Scientist: The target is a bacterial toxin of the RelE/ParE family, from a type II toxin-antitoxin system.

Its sequence is: MENNAPFEVEILPAAQKDLKVLKPHEAQAIRAVLKLENDPMLGHVLQGSLRGVRALEFNLKGGGTYRAVDTIPGSDRVCVVFLVGPHENIYQTAERRWTALRKRL

The starting minibinder is: QERSALSFRLRNDIPALLRLYDAFEDYLDNPEDAGMTPEQFREEFRELKERFERIEEESSGPLSPRDQQMLDFIRSILEEIERLLEEIFARQ

This is the structural model for those sequences.
């Protein structure tokens, strides 16, 4: 079902830094994140301490498997990306950043 | 008065931008399966780049933080496509 207004994606400062360290793969990661503009629920729903968070898996050609970790606060049509990183052990960092982020939501 | 005209125009062309980026990467991986010549890729890139430049030139007033971030992302993709174009022509 398609809505009248598009979602917007907001990349928090920490995730912006995550993207910058991915050079020369930054554009591929940006591509993955921009898909969330069109399909904000594309990532997999997480559980436990990360309830309310999604992770979108994507591959970087020549760079391995990565995830963009996001949440959609309330119903304001903004998808907030707060972590981008390699899929290994990413959830420990996600828990730390999610804990800080949800205090501000 | 609605002030999201820039937001709509930028987002309207994002799918085309992403499809073009994917097509460039697919060409580099499998040139024999590509449905477009390098010259056609260059032409489509120029047309799309000009559309984004025109949107930027025609916008008035300050950009929201989200619109500015989106514009920065679009520029990053356009720069990468330009690098991929150079790689395609270097392979000729």
């Amino acid at each position: 079902m398609e809505n009248n207004a598009p979602f917007e994606v907001e990349i928090l400062p920490a995730a912006q830094k995550d993207l910058k360290v991915l050079k020369p793969h930054e554009a591929q990661a940006i591509r993955a994140v921009l898909k969330l503009e069109n399909d904000p629920m594309l990532g997999h729903v997480l559980q436990g301490s990360l309830r309310g968070v999604r992770a979108l898996e994507f591959n970087l050609k020549g760079g391995g498997t990565y995830r963009a970790v996001d949440t959609i606060p309330g119903s304001d049509r903004v998808c907030v990306v707060f972590l981008v990183g390699p899929h290994e052990n990413i959830y420990q960092t996600a828990e730390r950043r999610w804990t800080a982020l949800r205090k501000r939501l | 008065q609605e002030r999201s005209a820039l937001s709509f125009r930028l987002r309207n062309d994002i799918p085309a931008l992403l499809r073009l980026y994917d097509a460039f990467e697919d060409y580099l991986d499998n040139p024999e399966d590509a449905g477009m010549t390098p010259e056609q890729f260059r032409e489509e890139f120029r047309e799309l780049k000009e559309r984004f430049e025109r949107i930027e030139e025609e916008s008035s007033g300050p950009l929201s933080p989200r619109d500015q971030q989106m514009l920065d992302f679009i520029r990053s993709i356009l720069e990468e496509i330009e690098r991929l174009l150079e790689e395609i022509f270097a392979r000729q």

What does the site look like?

Colleague: It spans helices, strands and loops of the target. Ile11, Leu19, Ile30 and Leu34 form a hydrophobic patch, bordered by charged residues such as Glu8, Glu26, Arg31 and Glu37. The binder meets it with its first and third helices. All the structures and binding effects here are computer predictions, not measurements.

Scientist: Each variant builds on the best design so far, the reference. What does E80W do?

Colleague: It is predicted to diminish binding sharply. The binder's Glu80, in helix 3, rests against the target's Ala27. The tryptophan variant cannot be placed reliably, so it is only an inference that the large ring lacks room.

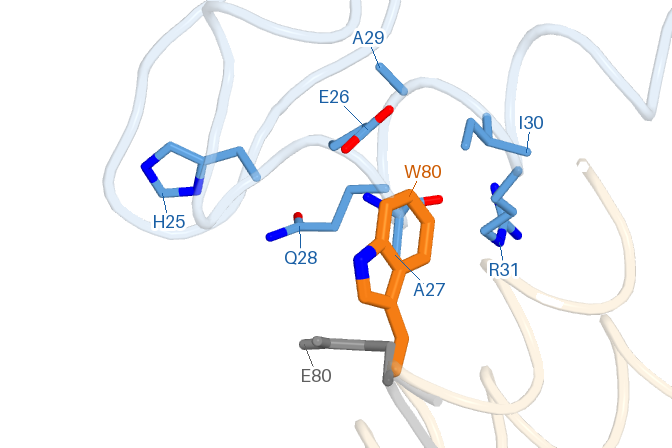
E80W, overlaid on the earlier pose, near target residues His25 to Arg31, with the old side chain gray, the new one orange and the target's residues blue. Only one of the repeated predictions is pictured each time, with dashes for its possible hydrogen bonds; the text goes by what most predictions agree on, which may be fewer bonds.

Scientist: And D22E, in helix 1?

Colleague: Computed binding goes down. The binder's Asp22 forms a salt bridge with the target's Arg31, while the glutamate variant's pose is uncertain. The charge is unchanged, so the extra methylene may put the carboxylate in a less suitable spot.

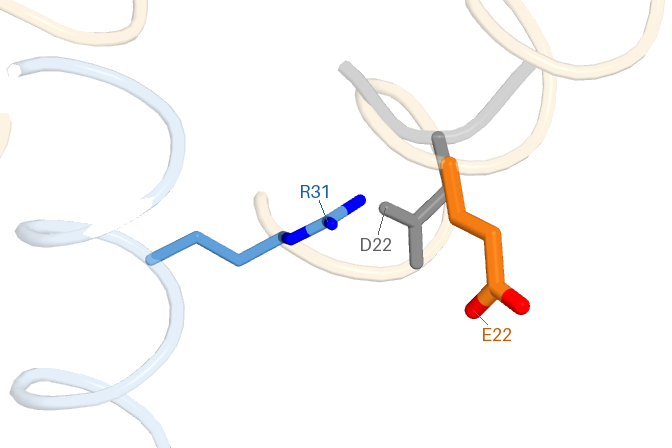
D22E beside the target's Arg31.

Scientist: How about E2R, R3M and S76R together?

Colleague: The modelled interface improves, and this becomes the reference. The binder's Ser76, in helix 3, only grazes the target's Ala27 and Ile30, whereas Arg76 lies against Ile30 and Glu26 and forms a salt bridge with the latter. Positions 2 and 3, in the N-terminal loop, make no lasting contact before or after. The bridge is a plausible contributor, but no substitution is isolated.

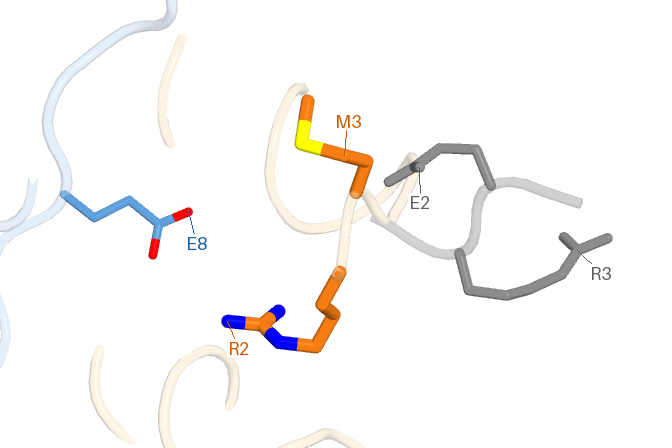
R3M and E2R near the target's Glu8, with the old binder overlaid on the new pose.

Scientist: What happens with L18F?

Colleague: It is expected to reduce affinity. The binder's Leu18, in helix 1, nestles against the target's Arg31, Leu34 and Lys35, and phenylalanine loses Lys35. The binder's Phe8, Arg11 and Arg66 also lose interactions with the target's Pro6, Glu37 and Glu10, respectively. The rigid ring may shift how the binder sits.

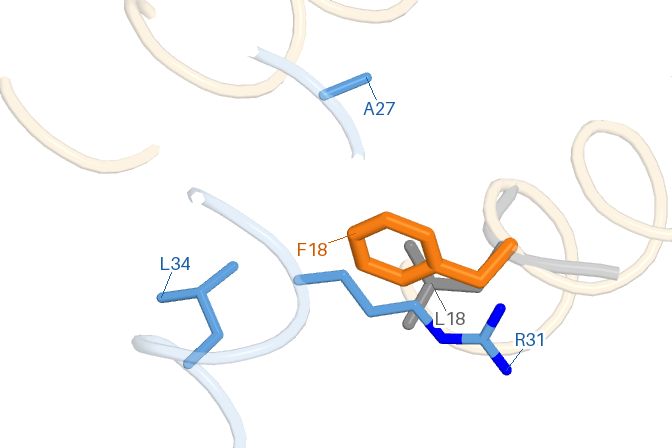
L18F with target residues Ala27, Arg31 and Leu34, the old binder overlaid on the new pose.

Scientist: What about combining D29A, R66Y and Q69F?

Colleague: The modelled interface deteriorates severely, leaving no trustworthy pose. In the reference, the binder's Asp29 pairs with the target's Lys61, Arg66 pairs with Glu8 and Glu10, and Gln69 hydrogen-bonds to the backbone of Ile11. The replacements cannot form those salt bridges, and phenylalanine offers no equivalent hydrogen bond, but their shares of the loss are unknown.

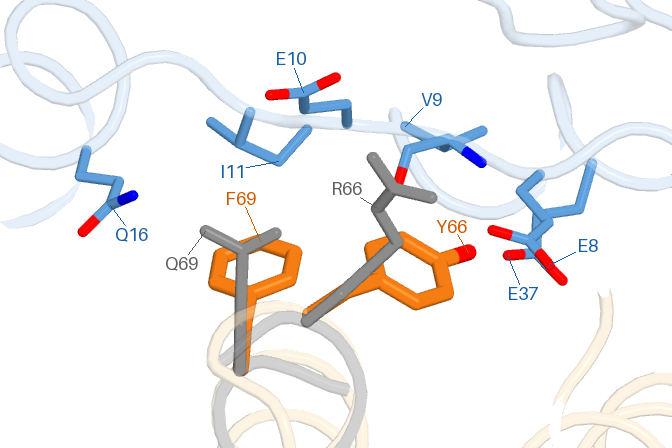
Q69F and R66Y, overlaid on the earlier pose, near target residues Glu8 to Ile11, Gln16 and Glu37.

Scientist: And Q1H with I14V?

Colleague: The pair is predicted to boost binding and is carried forward. Neither residue at the binder's position 1 holds a contact in this comparison. In helix 1, Ile14 brushes the target's Leu34 and Glu37, and valine brushes only Leu34. The binder's Tyr21 gains a hydrogen bond to the backbone of the target's Gln28, so the benefit may be indirect.

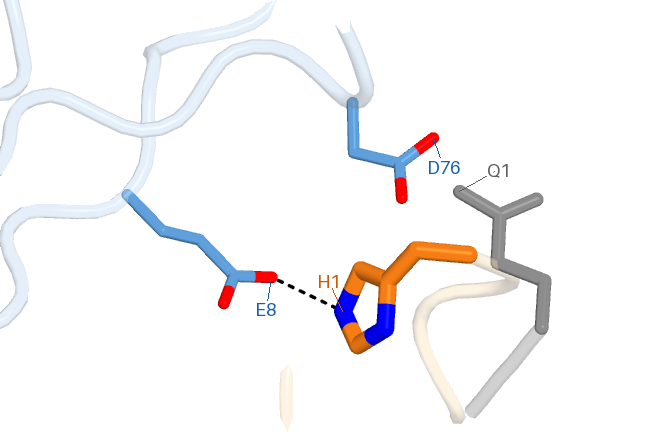
Q1H near the target's Glu8 and Asp76.

Scientist: How does E25Y fare?

Colleague: Computed binding goes down. In the reference, Glu25 of the binder's first helix forms a salt bridge with the target's Arg31. Tyrosine leans on the target's Lys61 instead, which apparently does not make up for the lost charge pair.

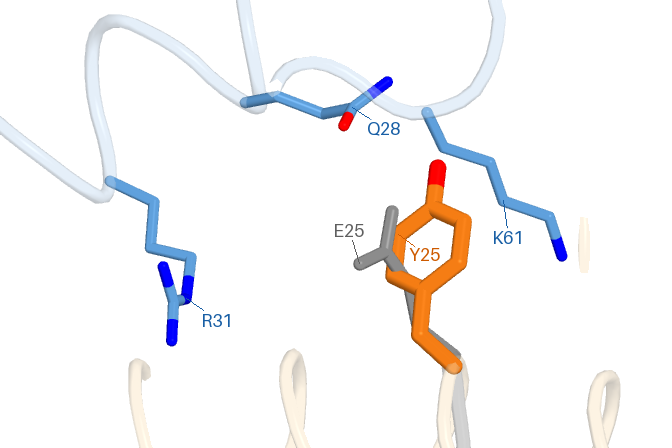
E25Y among the target's Gln28, Arg31 and Lys61.

Scientist: What does F73Y do in helix 3?

Colleague: It is expected to enhance affinity, making this the new reference. The binder's Phe73 covers the target's Ile11, Leu19, Ile30 and Leu34. Tyrosine keeps that arrangement except for Leu34, and no hydrogen bond appears for its hydroxyl, so the contacts do not explain the gain.

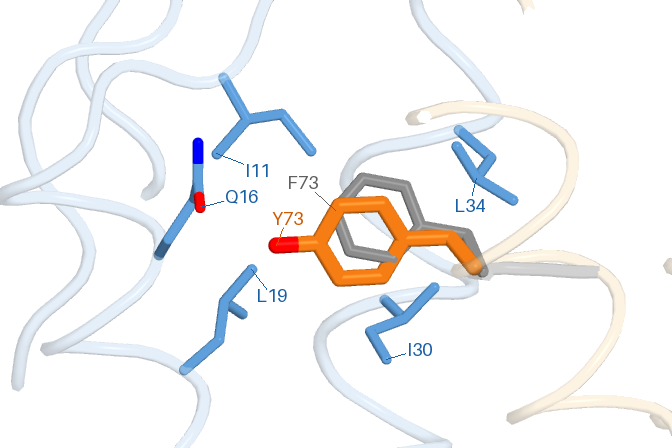
F73Y with the target's Ile11, Gln16, Leu19, Ile30 and Leu34.

Scientist: And P15L, in helix 1?

Colleague: The modelled interface deteriorates badly. Both proline and leucine touch the target's Asn38. Elsewhere, the binder's Arg11 loses the target's Glu8, and Tyr21 no longer lies against Ala27 and Gln28, although Glu25 gains a bridge to Arg31. Proline constrains the backbone and may set the helix shape that positions those side chains.

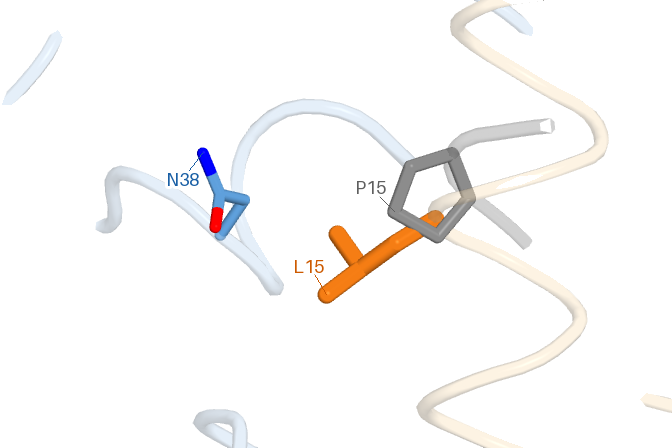
P15L beside the target's Asn38.

Scientist: What comes of Y73L?

Colleague: Predicted binding is about the same, and tyrosine stays. Leucine still meets the target's Ile11 and Ile30, and trades Leu19 for Leu34. The binder's Leu18 and Met70 lose touch with the target's Lys35 and Glu37, respectively. This hydrophobic patch does not seem to require an aromatic ring.

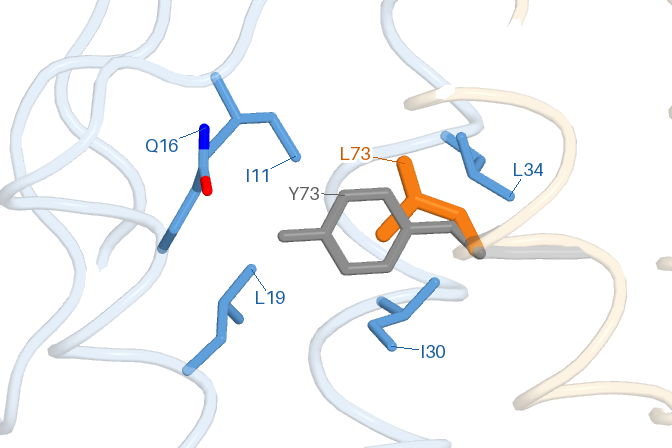
Y73L with the target's Ile11, Gln16, Leu19, Ile30 and Leu34.

Scientist: How about R19D with M70F?

Colleague: Computed binding goes down steeply, and the pose becomes unreliable. The binder's Arg19, in helix 1, has no stable target contact, while Met70, in helix 3, lies against the target's Leu34 and Glu37. The charge reversal, the stiffer side chain or both could be responsible.

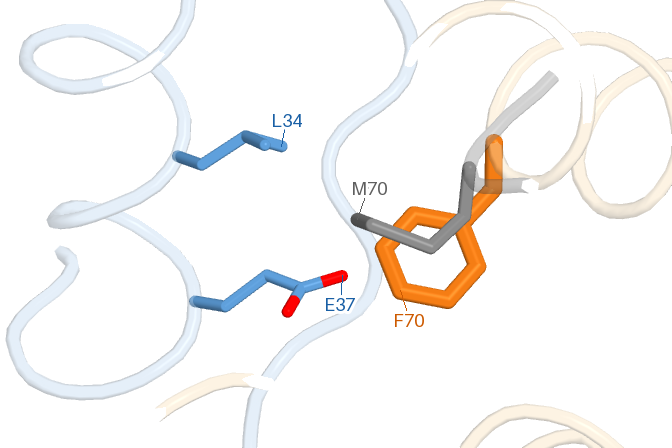
M70F near the target's Leu34 and Glu37.

Scientist: And R66L?

Colleague: Expected affinity is essentially unchanged, so the reference stands. The binder's Arg66, in helix 3, touches the target's Val78 and forms salt bridges with Glu8 and Glu10. Leucine simply rests against those glutamates, while the binder's Arg11 picks up a bridge to Glu8. That may compensate, showing how a salt bridge can be replaceable.

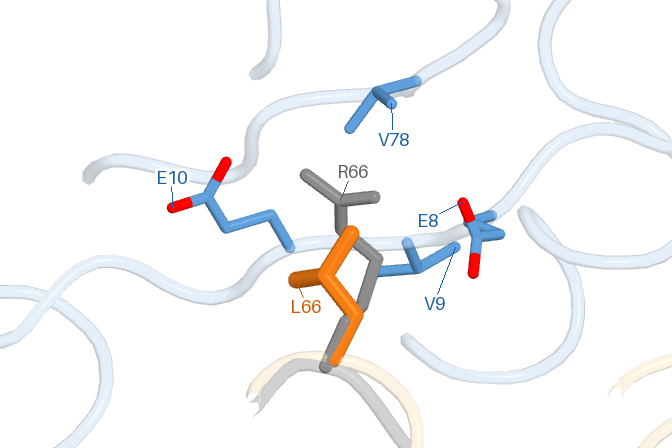
R66L with the target's Glu8, Val9, Glu10 and Val78.

Scientist: What happens with R76Y?

Colleague: It is predicted to diminish binding greatly. The binder's Arg76 pairs with the target's Glu26 and contacts Ile30, but the tyrosine variant has no dependable pose. A long, flexible, positive side chain probably suits this spot better than a bulky neutral ring.

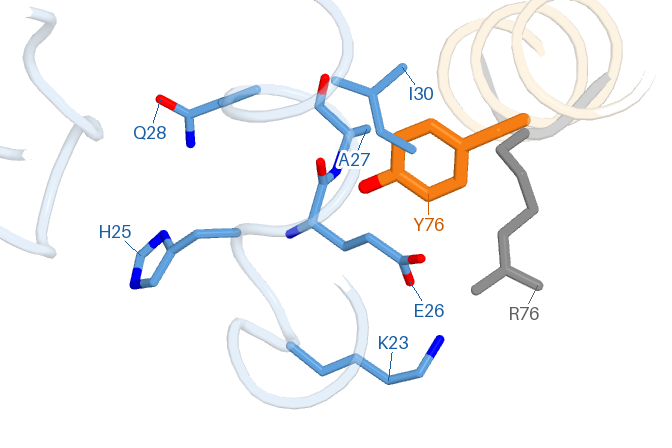
R76Y, overlaid on the earlier pose, near target residues including Glu26, Ala27 and Ile30.

Scientist: What about L71A with L84N?

Colleague: The modelled interface deteriorates. Neither helix 3 position keeps a target contact before or after, yet the binder's Ile77 loses the target's Ala27. Swapping leucines for a small residue and a polar one may loosen the binder's own helical packing.

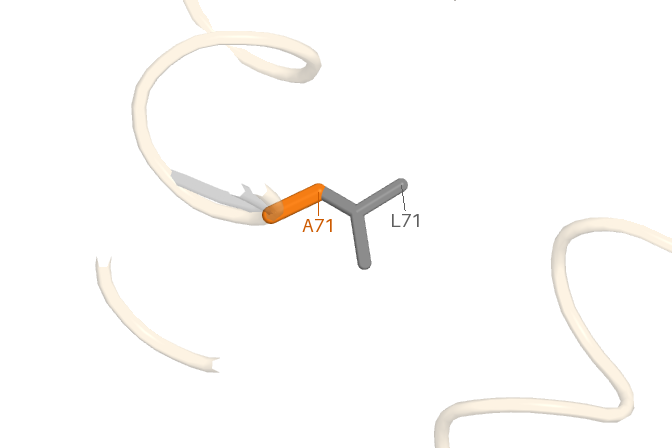
L71A, with no target residue close enough to be drawn.

Scientist: And P15L, R19D and S59A together?

Colleague: They are expected to reduce affinity drastically, and the binder's placement is uncertain. Of the original residues, only Pro15 consistently meets the target, at Asn38; Arg19 and the loop residue Ser59 do not. P15L alone already carries a large predicted penalty, so this says little about the other substitutions.

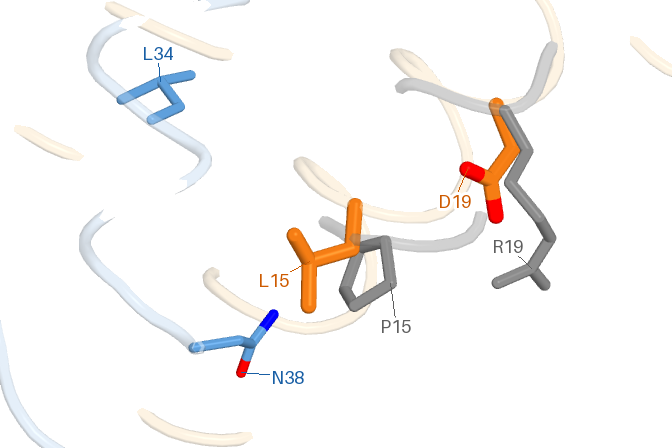
P15L and R19D, overlaid on the earlier pose, near the target's Leu34 and Asn38.

Scientist: How does D22W fare?

Colleague: Computed binding goes down a long way. Tryptophan cannot reproduce the salt bridge from the binder's Asp22 to the target's Arg31, and no credible pose emerges. Together with the glutamate result, this suggests that both charge and short length matter here.

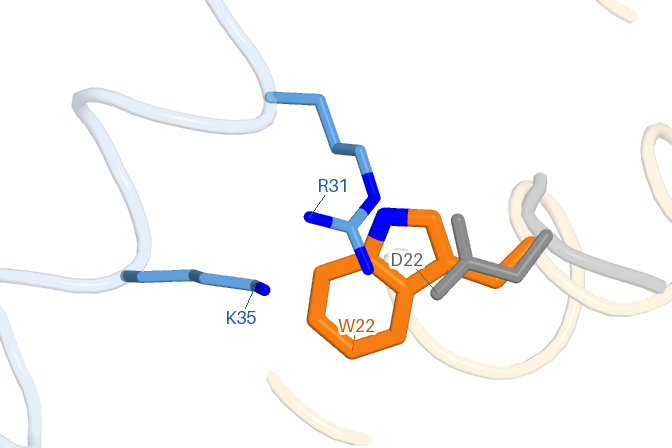
D22W, overlaid on the earlier pose, near the target's Arg31 and Lys35.

Scientist: And M70F with Y73F?

Colleague: That combination is predicted to diminish binding. The binder's Phe70 touches the target's Leu34 and Glu37, as methionine does, and Phe73 regains Leu34. The binder's Asp22 and Glu25 even gain bridges to the target's Lys35 and Arg31, respectively, so the contacts do not account for the loss. Y73F undoes an earlier predicted gain, which leaves the effect of M70F unresolved.

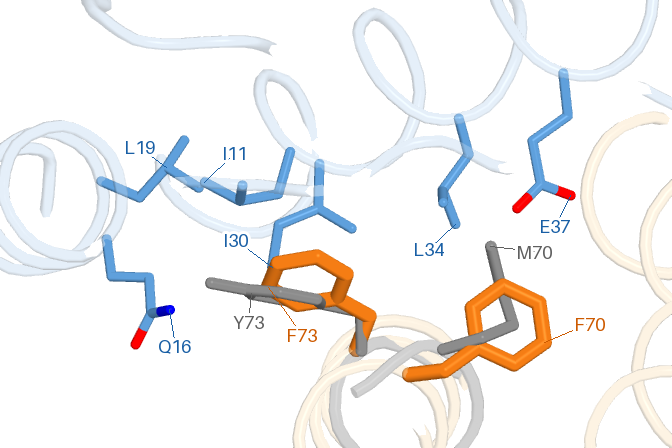
Y73F and M70F with the target's Ile11, Gln16, Leu19, Ile30, Leu34 and Glu37.

Scientist: Which design is best overall?

Colleague: The one carrying Q1H, E2R, R3M, I14V, F73Y and S76R. Its predicted binding is far better than that of the start, and its interface is modelled with confidence. In this model the binder's His1 hydrogen-bonds to the target's Glu8, and Met3 touches Pro6 and Glu8, though neither contact is steady when those substitutions first appear.

Its sequence is: HRMSALSFRLRNDVPALLRLYDAFEDYLDNPEDAGMTPEQFREEFRELKERFERIEEESSGPLSPRDQQMLDYIRRILEEIERLLEEIFARQ

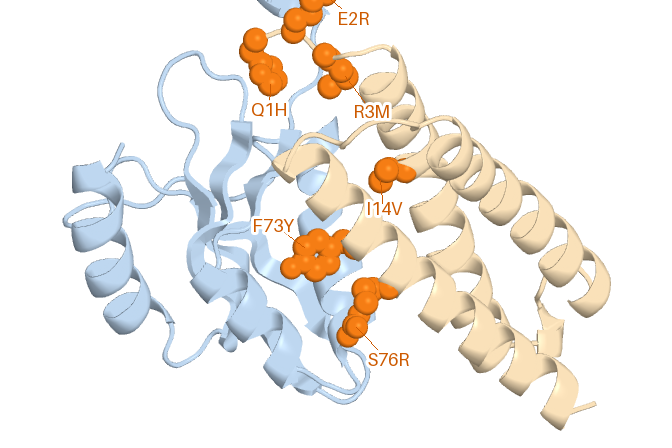
The whole final complex, with the target pale blue, the binder pale orange and side chains that differ from the start as orange spheres.

Scientist: So what does this target want from a binder?

Colleague: The predictions favor a hydrophobic center with matched charges around it. On helix 3, that means tyrosine or leucine at 73 over the target's Ile11 and Ile30, and arginine at 76 facing Glu26. Met70, Ile77 and the backbone hydrogen bond from Gln69 support this face, though none is tested alone, and position 66 accepts arginine or leucine. On helix 1, they favor proline at 15, leucine at 18 against the target's Leu34, and Asp22 and Glu25 facing Arg31, with Arg11 and Asp29 also pairing with the target's Glu37 and Lys61.

They argue against the bulky aromatics tried at binder positions 18, 22, 25, 76 and 80, against lengthening Asp22, and against replacing Pro15 with leucine. They also disfavor giving up Leu71 and Leu84 together, even though both lie outside the interface.